# Binder design against a bacterial short-chain alcohol dehydrogenase-like protein

Target sequence: MRGVLVTGGSRGIGRAVATAFAAGGDRVAVQYAGRRADAERTMRELPGTGHTLIQADLGESGAAERVVAEAVAALGSVDVLVNNAAVAPTEETRHSIAQTSLDHWQQVWRRMVDVNLLGAADLCWATARHLVDRGADGAIVNVGSRGAFKGEPDFPAYGATKAALHALGQSLAVALAPHGITVTSVAPGFIATERQTAKLSGPEGERLRAESPFGRVGTPEEIAAVVHFLASPAAKWTSGTVVDLNGASHLRT

Starting binder sequence: MTRAELRIRILEVLLKIKDKDAARDAAYEIAEADGVEDDDFYDDIEAMLSWSEEQKREKLEELMR

In silico complex, binder last:
Amino acid sequence: MRGVLVTGGSRGIGRAVATAFAAGGDRVAVQYAGRRADAERTMRELPGTGHTLIQADLGESGAAERVVAEAVAALGSVDVLVNNAAVAPTEETRHSIAQTSLDHWQQVWRRMVDVNLLGAADLCWATARHLVDRGADGAIVNVGSRGAFKGEPDFPAYGATKAALHALGQSLAVALAPHGITVTSVAPGFIATERQTAKLSGPEGERLRAESPFGRVGTPEEIAAVVHFLASPAAKWTSGTVVDLNGASHLRT
Amino acid sequence: MTRAELRIRILEVLLKIKDKDAARDAAYEIAEADGVEDDDFYDDIEAMLSWSEEQKREKLEELMR
Repeated sequence: MRGVLVTGGSRGIGRAVATAFAAGGDRVAVQYAGRRADAERTMRELPGTGHTLIQADLGESGAAERVVAEAVAALGSVDVLVNNAAVAPTEETRHSIAQTSLDHWQQVWRRMVDVNLLGAADLCWATARHLVDRGADGAIVNVGSRGAFKGEPDFPAYGATKAALHALGQSLAVALAPHGITVTSVAPGFIATERQTAKLSGPEGERLRAESPFGRVGTPEEIAAVVHFLASPAAKWTSGTVVDLNGASHLRT
Repeated sequence: MTRAELRIRILEVLLKIKDKDAARDAAYEIAEADGVEDDDFYDDIEAMLSWSEEQKREKLEELMR
């Protein structure tokens, strides 16, 4: 039985990840920023007991340290960290270089760096220190993006911060191996969430399904299954890897 | 309401209510009352909440043209 901290766990991939660990018998801390009703629904749906909910904006100074401390207090330990929280690529975060003002460009860049990279890095630090101070094995799994490799023409900050998160994971995999801590990443393609009806029911939905030769988009549960495996003792030799989870919509070597 | 009208209403609330948690709650209530189920729209509320006051006003003026 492990303590597991999942960031961005109110919906989508984060909810599915939290559910997978809870179904495996772990105690889960679910972090969320602002979607309280969704976060509470995640908590009600988690199998087992001993789970906790933590509100924080991971872009704020001191947030990561507080979140790990609260998770440790509630769960007894944090043995697994899943960095899934991010500022998403949406209409209001769109920053296409040929169309956006410099002010909007800079605002989105700084916000995405603060949450997607620096917040995750500080959580890695706090979790790693907690594990090292205990002399305990552990795992960190970063949820990156296909966009780190494929490119994000309308969301270059998103692609850049996810690439940086992958690279951070590789550096920490090397540094933390002597302490028995693995660090891996997944790089999902487009994943359908429970409440993504407008995008998936229109012409964009057809385009998204056509990206994969399977003729569909991926599910949060498909991502969560791999995240759960990567955090297991059986996966120790995967440390440092970035696993593509994009239904063959983007191939790399 | 249209998504543009919803954004106007939400920005007006984010500019009016100074407490961030109260402003967030009020913005979410507006979207939920209109039956918004699109996850991206709720992510957009969080994006708008993170903006400076000047950025919020600029967007509001843009939407009202």

All structures described here, and all gains, losses and ties in binding, are computational estimates rather than measurements.

## D38W

The binder swap D38W was predicted to weaken binding. D38 lay in a loop and only grazed target R195, yet the tryptophan mutant could not be placed reliably on the target. So slight a contact did not explain the loss, and the parent sequence was kept.

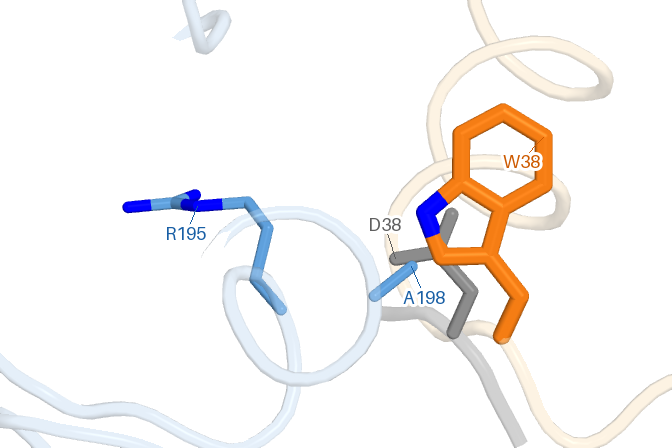
D38W beside target R195 and A198, with the old side chain gray, the new one orange and target residues blue. Here and below, any dashes link polar atoms that lie close in one sampled model; the discussion ignores those that don't recur across predictions.

## D40G

D40G was strongly disfavored by the calculation. In binder helix 3, D40 had rested against target T90 and formed a salt bridge with target K199. With glycine, no dependable binding arrangement emerged. Losing the charge pair probably mattered, and glycine's flexibility may also have loosened the helix.

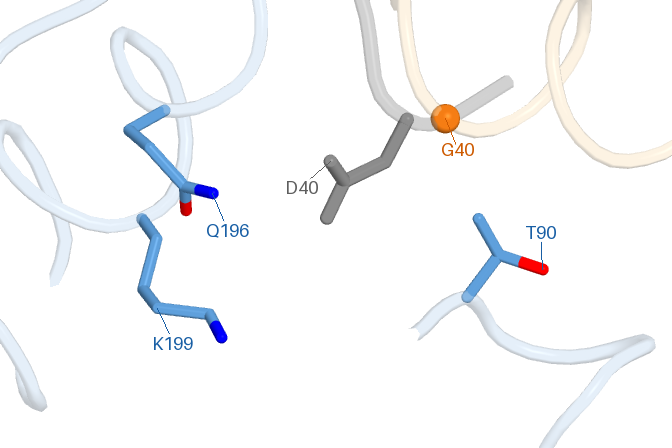
D40G with target T90, Q196 and K199.

## E37M

The E37M mutant was a far poorer predicted binder. Loop residue E37 had only brushed target R195, but methionine left the binder's placement uncertain. Removing negative charge near an arginine may have contributed, although the contacts alone did not account for so large an effect.

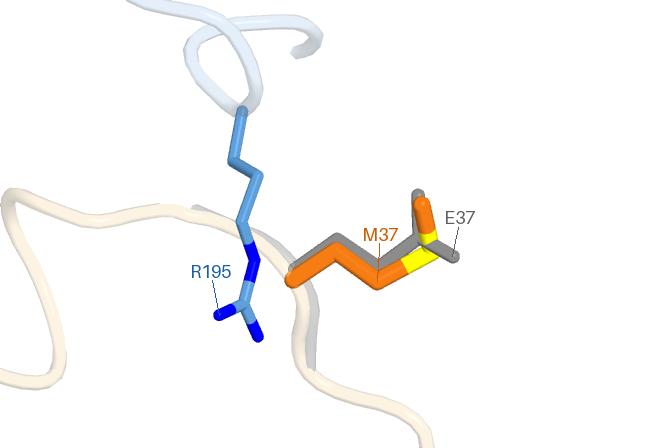
E37M near target R195, with the mutant laid onto the earlier design's pose.

## Y42F

Predicted binding was improved by Y42F. Both rings lay against target R35 from helix 3, suggesting that the tyrosine hydroxyl was dispensable. Elsewhere, binder D39 gained a salt bridge with target R195, while binder E58 came near the like-charged target D103. This mutant became the parent sequence.

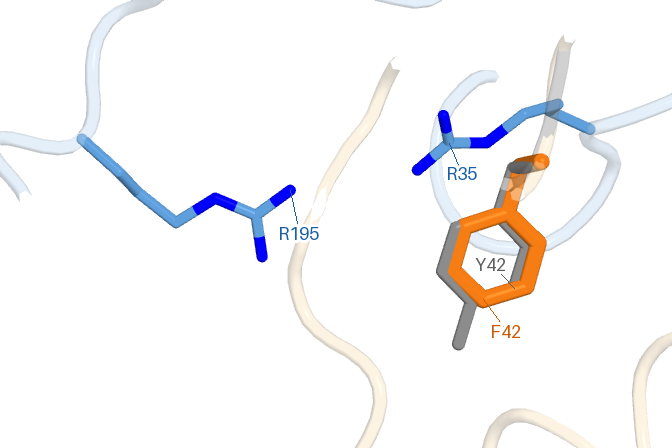
Y42F with target R35 and R195.

## F42A

F42A was favored by the calculation and carried forward. Alanine gave up the ring's contact with target R35 and merely grazed target R11. Binder D40 lost its packing against target T90, but binder E32 gained a salt bridge with R35. Hydrogen bonds also appeared from binder R24 to the target A33 backbone and from the binder D39 backbone to R11. These neighboring contacts may have compensated for the ring.

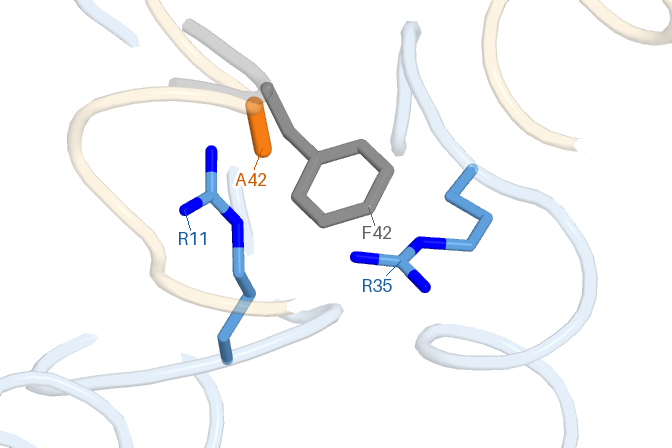
F42A with target R11 and R35.

## D40H

D40H was predicted to weaken binding sharply. The aspartate had paired with target K199 while its backbone hydrogen-bonded to target T90; the histidine mutant had no trustworthy placement. Since glycine and histidine both fared badly, the likeliest shared cause was the missing negative charge.

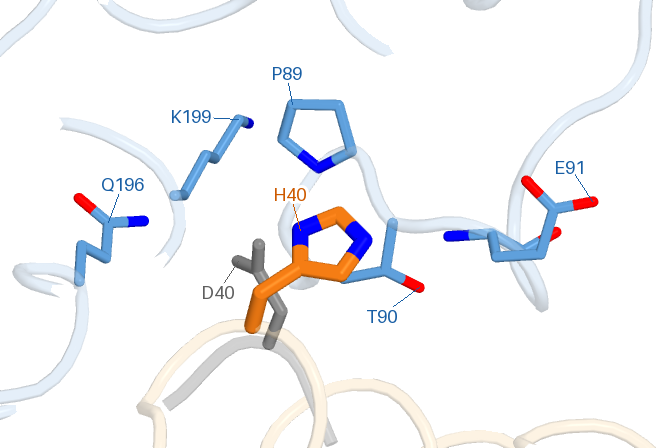
D40H with target P89, T90, E91, Q196 and K199.

## S50N and W51F

Together, S50N and W51F gave a better predicted binder, which became the parent sequence. At the end of helix 3, S50 had leaned on target R111, whereas asparagine lightly touched target D57, Q107 and R111. In the following loop, W51 had contacted target E92 and hydrogen-bonded to Q107, whereas phenylalanine lay against target H104 and Q107. The smaller ring may have fitted that helical surface better, but neither swap was tested alone.

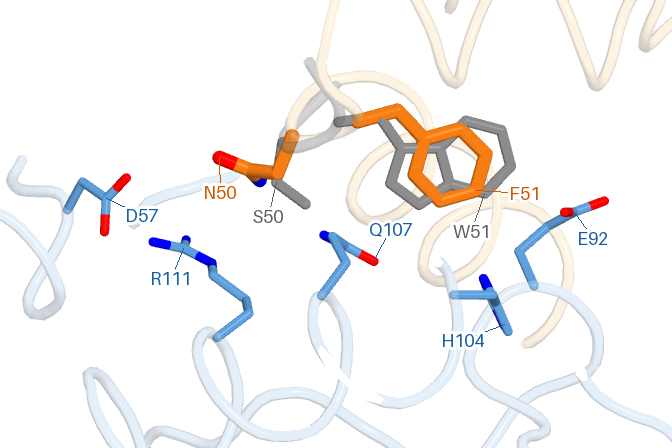
S50N and W51F with target D57, E92, H104, Q107 and R111.

## A47K

Predicted binding was reduced by A47K. The helix 3 alanine had sat against target E92. Lysine might have been expected to pair with that glutamate, but it made no lasting target contact, and the binder adopted a different orientation. The site probably lacked room for a long side chain, so alanine stayed.

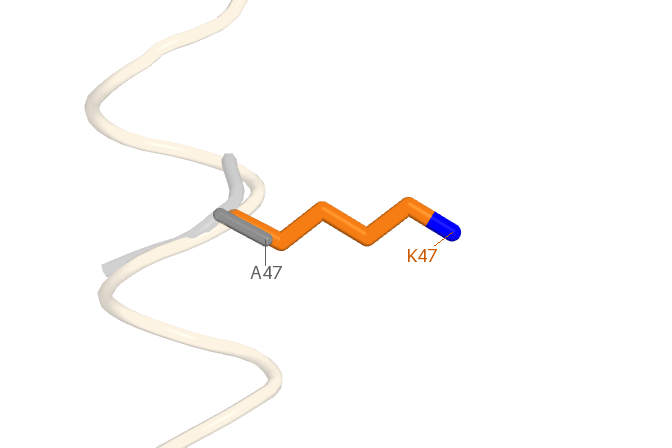
A47K, with the old binder laid onto the new pose and no target residue close enough to draw.

## E46Q

The calculation strongly disfavored E46Q. In helix 3, E46 had skimmed target A33, G34 and R35; glutamine reached only A33 and G34. Binder K20 lost its salt bridge with target D57, and binder D39 its packing against target R11. Binder R24 moved its hydrogen bond from the target A33 backbone to G34 and approached the like-charged target R36. Although binder Y28 gained contact with G34, the changes suggested that the glutamate's charge had helped seat the binder against this arginine-rich loop.

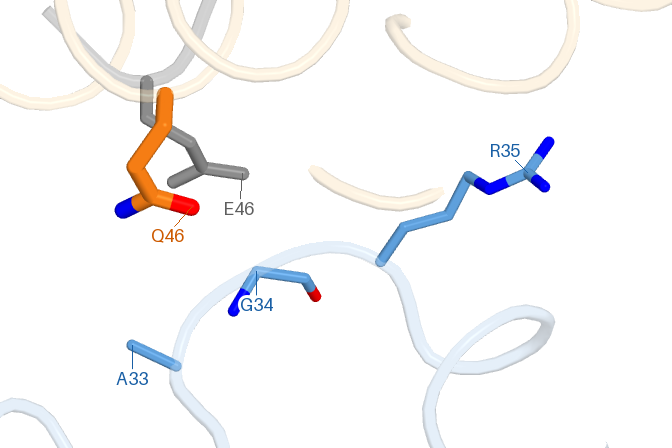
E46Q with target A33, G34 and R35.

## Q55H

Q55H was predicted to strengthen binding. Glutamine in binder helix 4 had simply rested against target Q107. Histidine kept that contact, packed against target H104 and hydrogen-bonded to both D103 and H104, while binder S52 gained hydrogen bonds to Q107. A ring able to donate and accept hydrogen bonds apparently suited this polar helix, despite some lost packing between binder E32 and target R35. The swap joined the parent sequence.

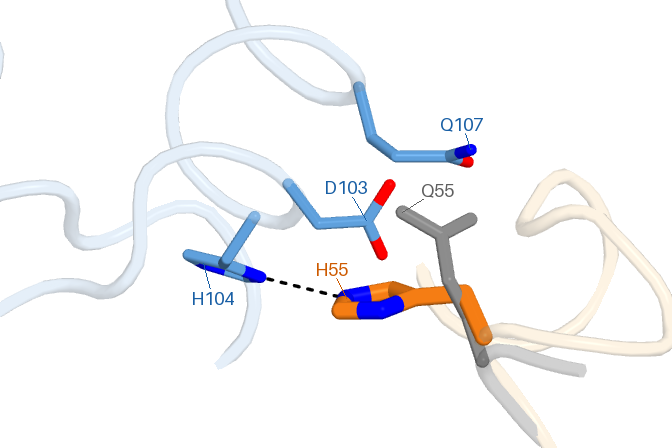
Q55H with target D103, H104 and Q107.

## E58R

Predicted binding was essentially unchanged by E58R. The swap in helix 4 turned a like-charge encounter with target D103 into a salt bridge. Such pairs can contribute little when water competes for them, which may have been the case here. E58 was retained.

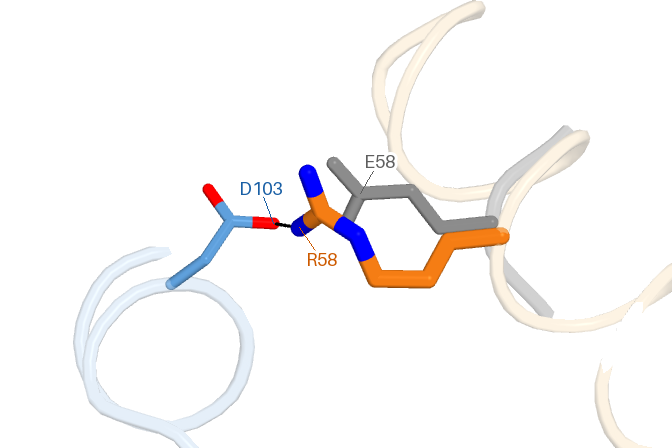
E58R with target D103.

## D39V

D39V made a poorer predicted binder. In helix 3, D39 had packed against target R11 and R195 and hydrogen-bonded to T193 and the R195 backbone. Valine contacted R11, E194 and R195 without those hydrogen bonds. Their loss seemingly outweighed any relief from removing a negative charge near target E194.

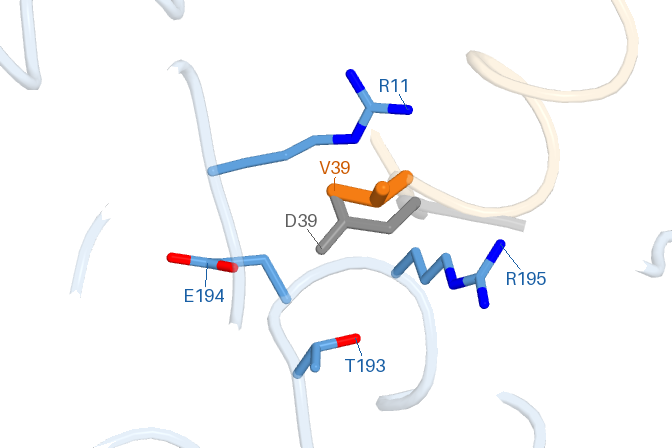
D39V with target R11, T193, E194 and R195.

## R24Q and D39L

The combination of R24Q and D39L was disfavored by the calculation. In helix 2, glutamine preserved the arginine's hydrogen bond to the target A33 backbone and its contact with G34. Leucine, like valine, lay against target R11 and R195 without the aspartate's hydrogen bonds. A new salt bridge between binder K20 and target E60 did not compensate. Position 39 was the likelier cause, though the swaps were not separated, and neither was kept.

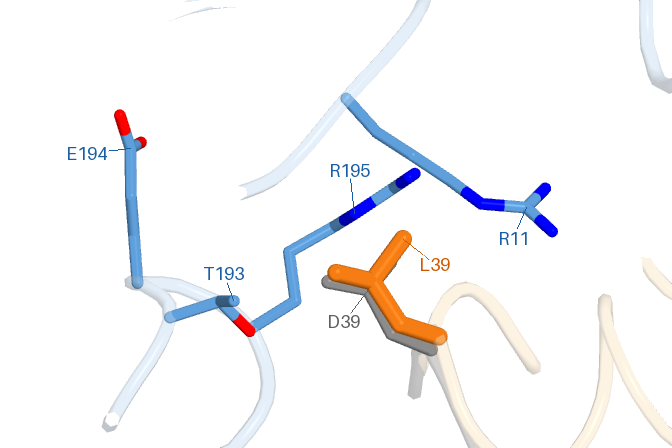
D39L with target R11, T193, E194 and R195.

## A42F

Restoring phenylalanine with A42F left predicted binding about the same. The ring again met target R35, binder D39 paired with R35, and binder D40 regained packing against target T90. However, binder R24 lost its hydrogen bond to target A33, and binder D43 its contact with T90. Alanine's earlier advantage thus seemed to depend on the surrounding sequence. The parent sequence kept A42.

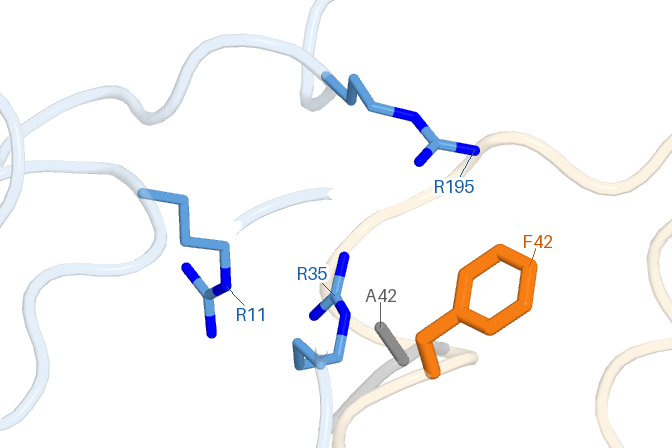
A42F with target R11, R35 and R195.

## E62R

E62R had no appreciable effect on predicted binding. Neither side chain at this helix 4 position made sustained contact with the target, which probably explained why the charge reversal was tolerated. It was not adopted.

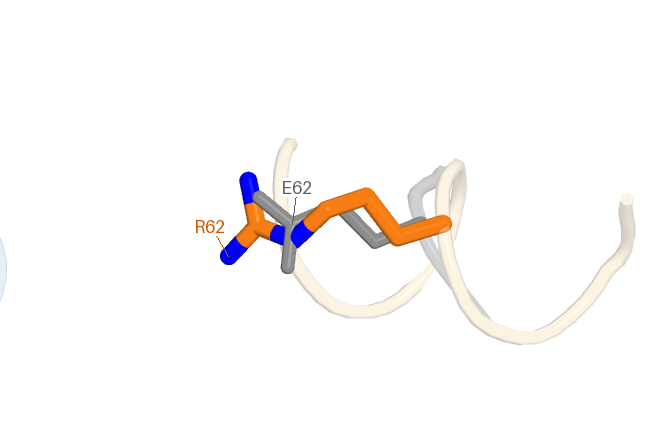
E62R, with no target residue close enough to draw.

## What the predictions favor against this target

The best design carried Y42A, S50N, W51F and Q55H. It was a far better predicted binder than the start, with a confidently modelled interface.

Final binder sequence: MTRAELRIRILEVLLKIKDKDAARDAAYEIAEADGVEDDDFADDIEAMLNFSEEHKREKLEELMR

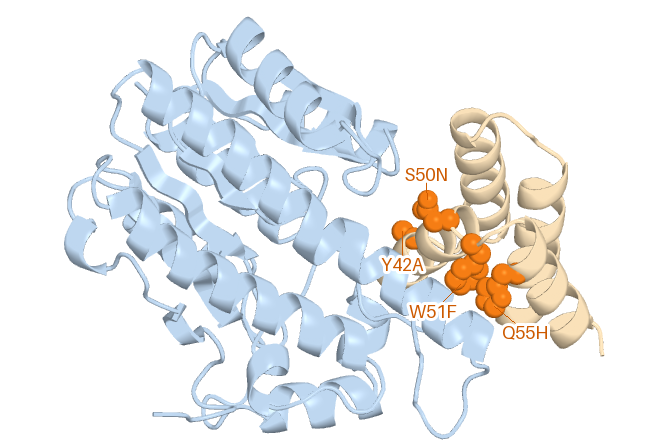
The final complex, with the target pale blue, the binder pale orange and side chains that differ from the start as orange spheres.

The predictions favored an acidic face on binder helix 3. D39 hydrogen-bonded to the target's T193–R195 loop, D40 paired with target K199, and E46 lay near target R35. Binder D43 paired with target R11 and D44 hydrogen-bonded to target T90, though neither was varied. Also untested were the salt bridges from binder R7 and K59 to target E92, K20 to target D57, and E32 to target R35.

Against the target helix bearing D103, H104 and Q107, the calculation preferred a hydrogen-bonding histidine at binder position 55, along with the combination of N50 and F51. Position 47 appeared to need a small side chain, position 42 accepted alanine or phenylalanine, and arginine at 58 or 62 brought no predicted gain.

The swaps to avoid, by these predictions, were a long side chain at 47, hydrophobic residues at 37 to 39, and loss of the negative charge at 40 or 46. Even acidic residues that scarcely touched the target were worth keeping.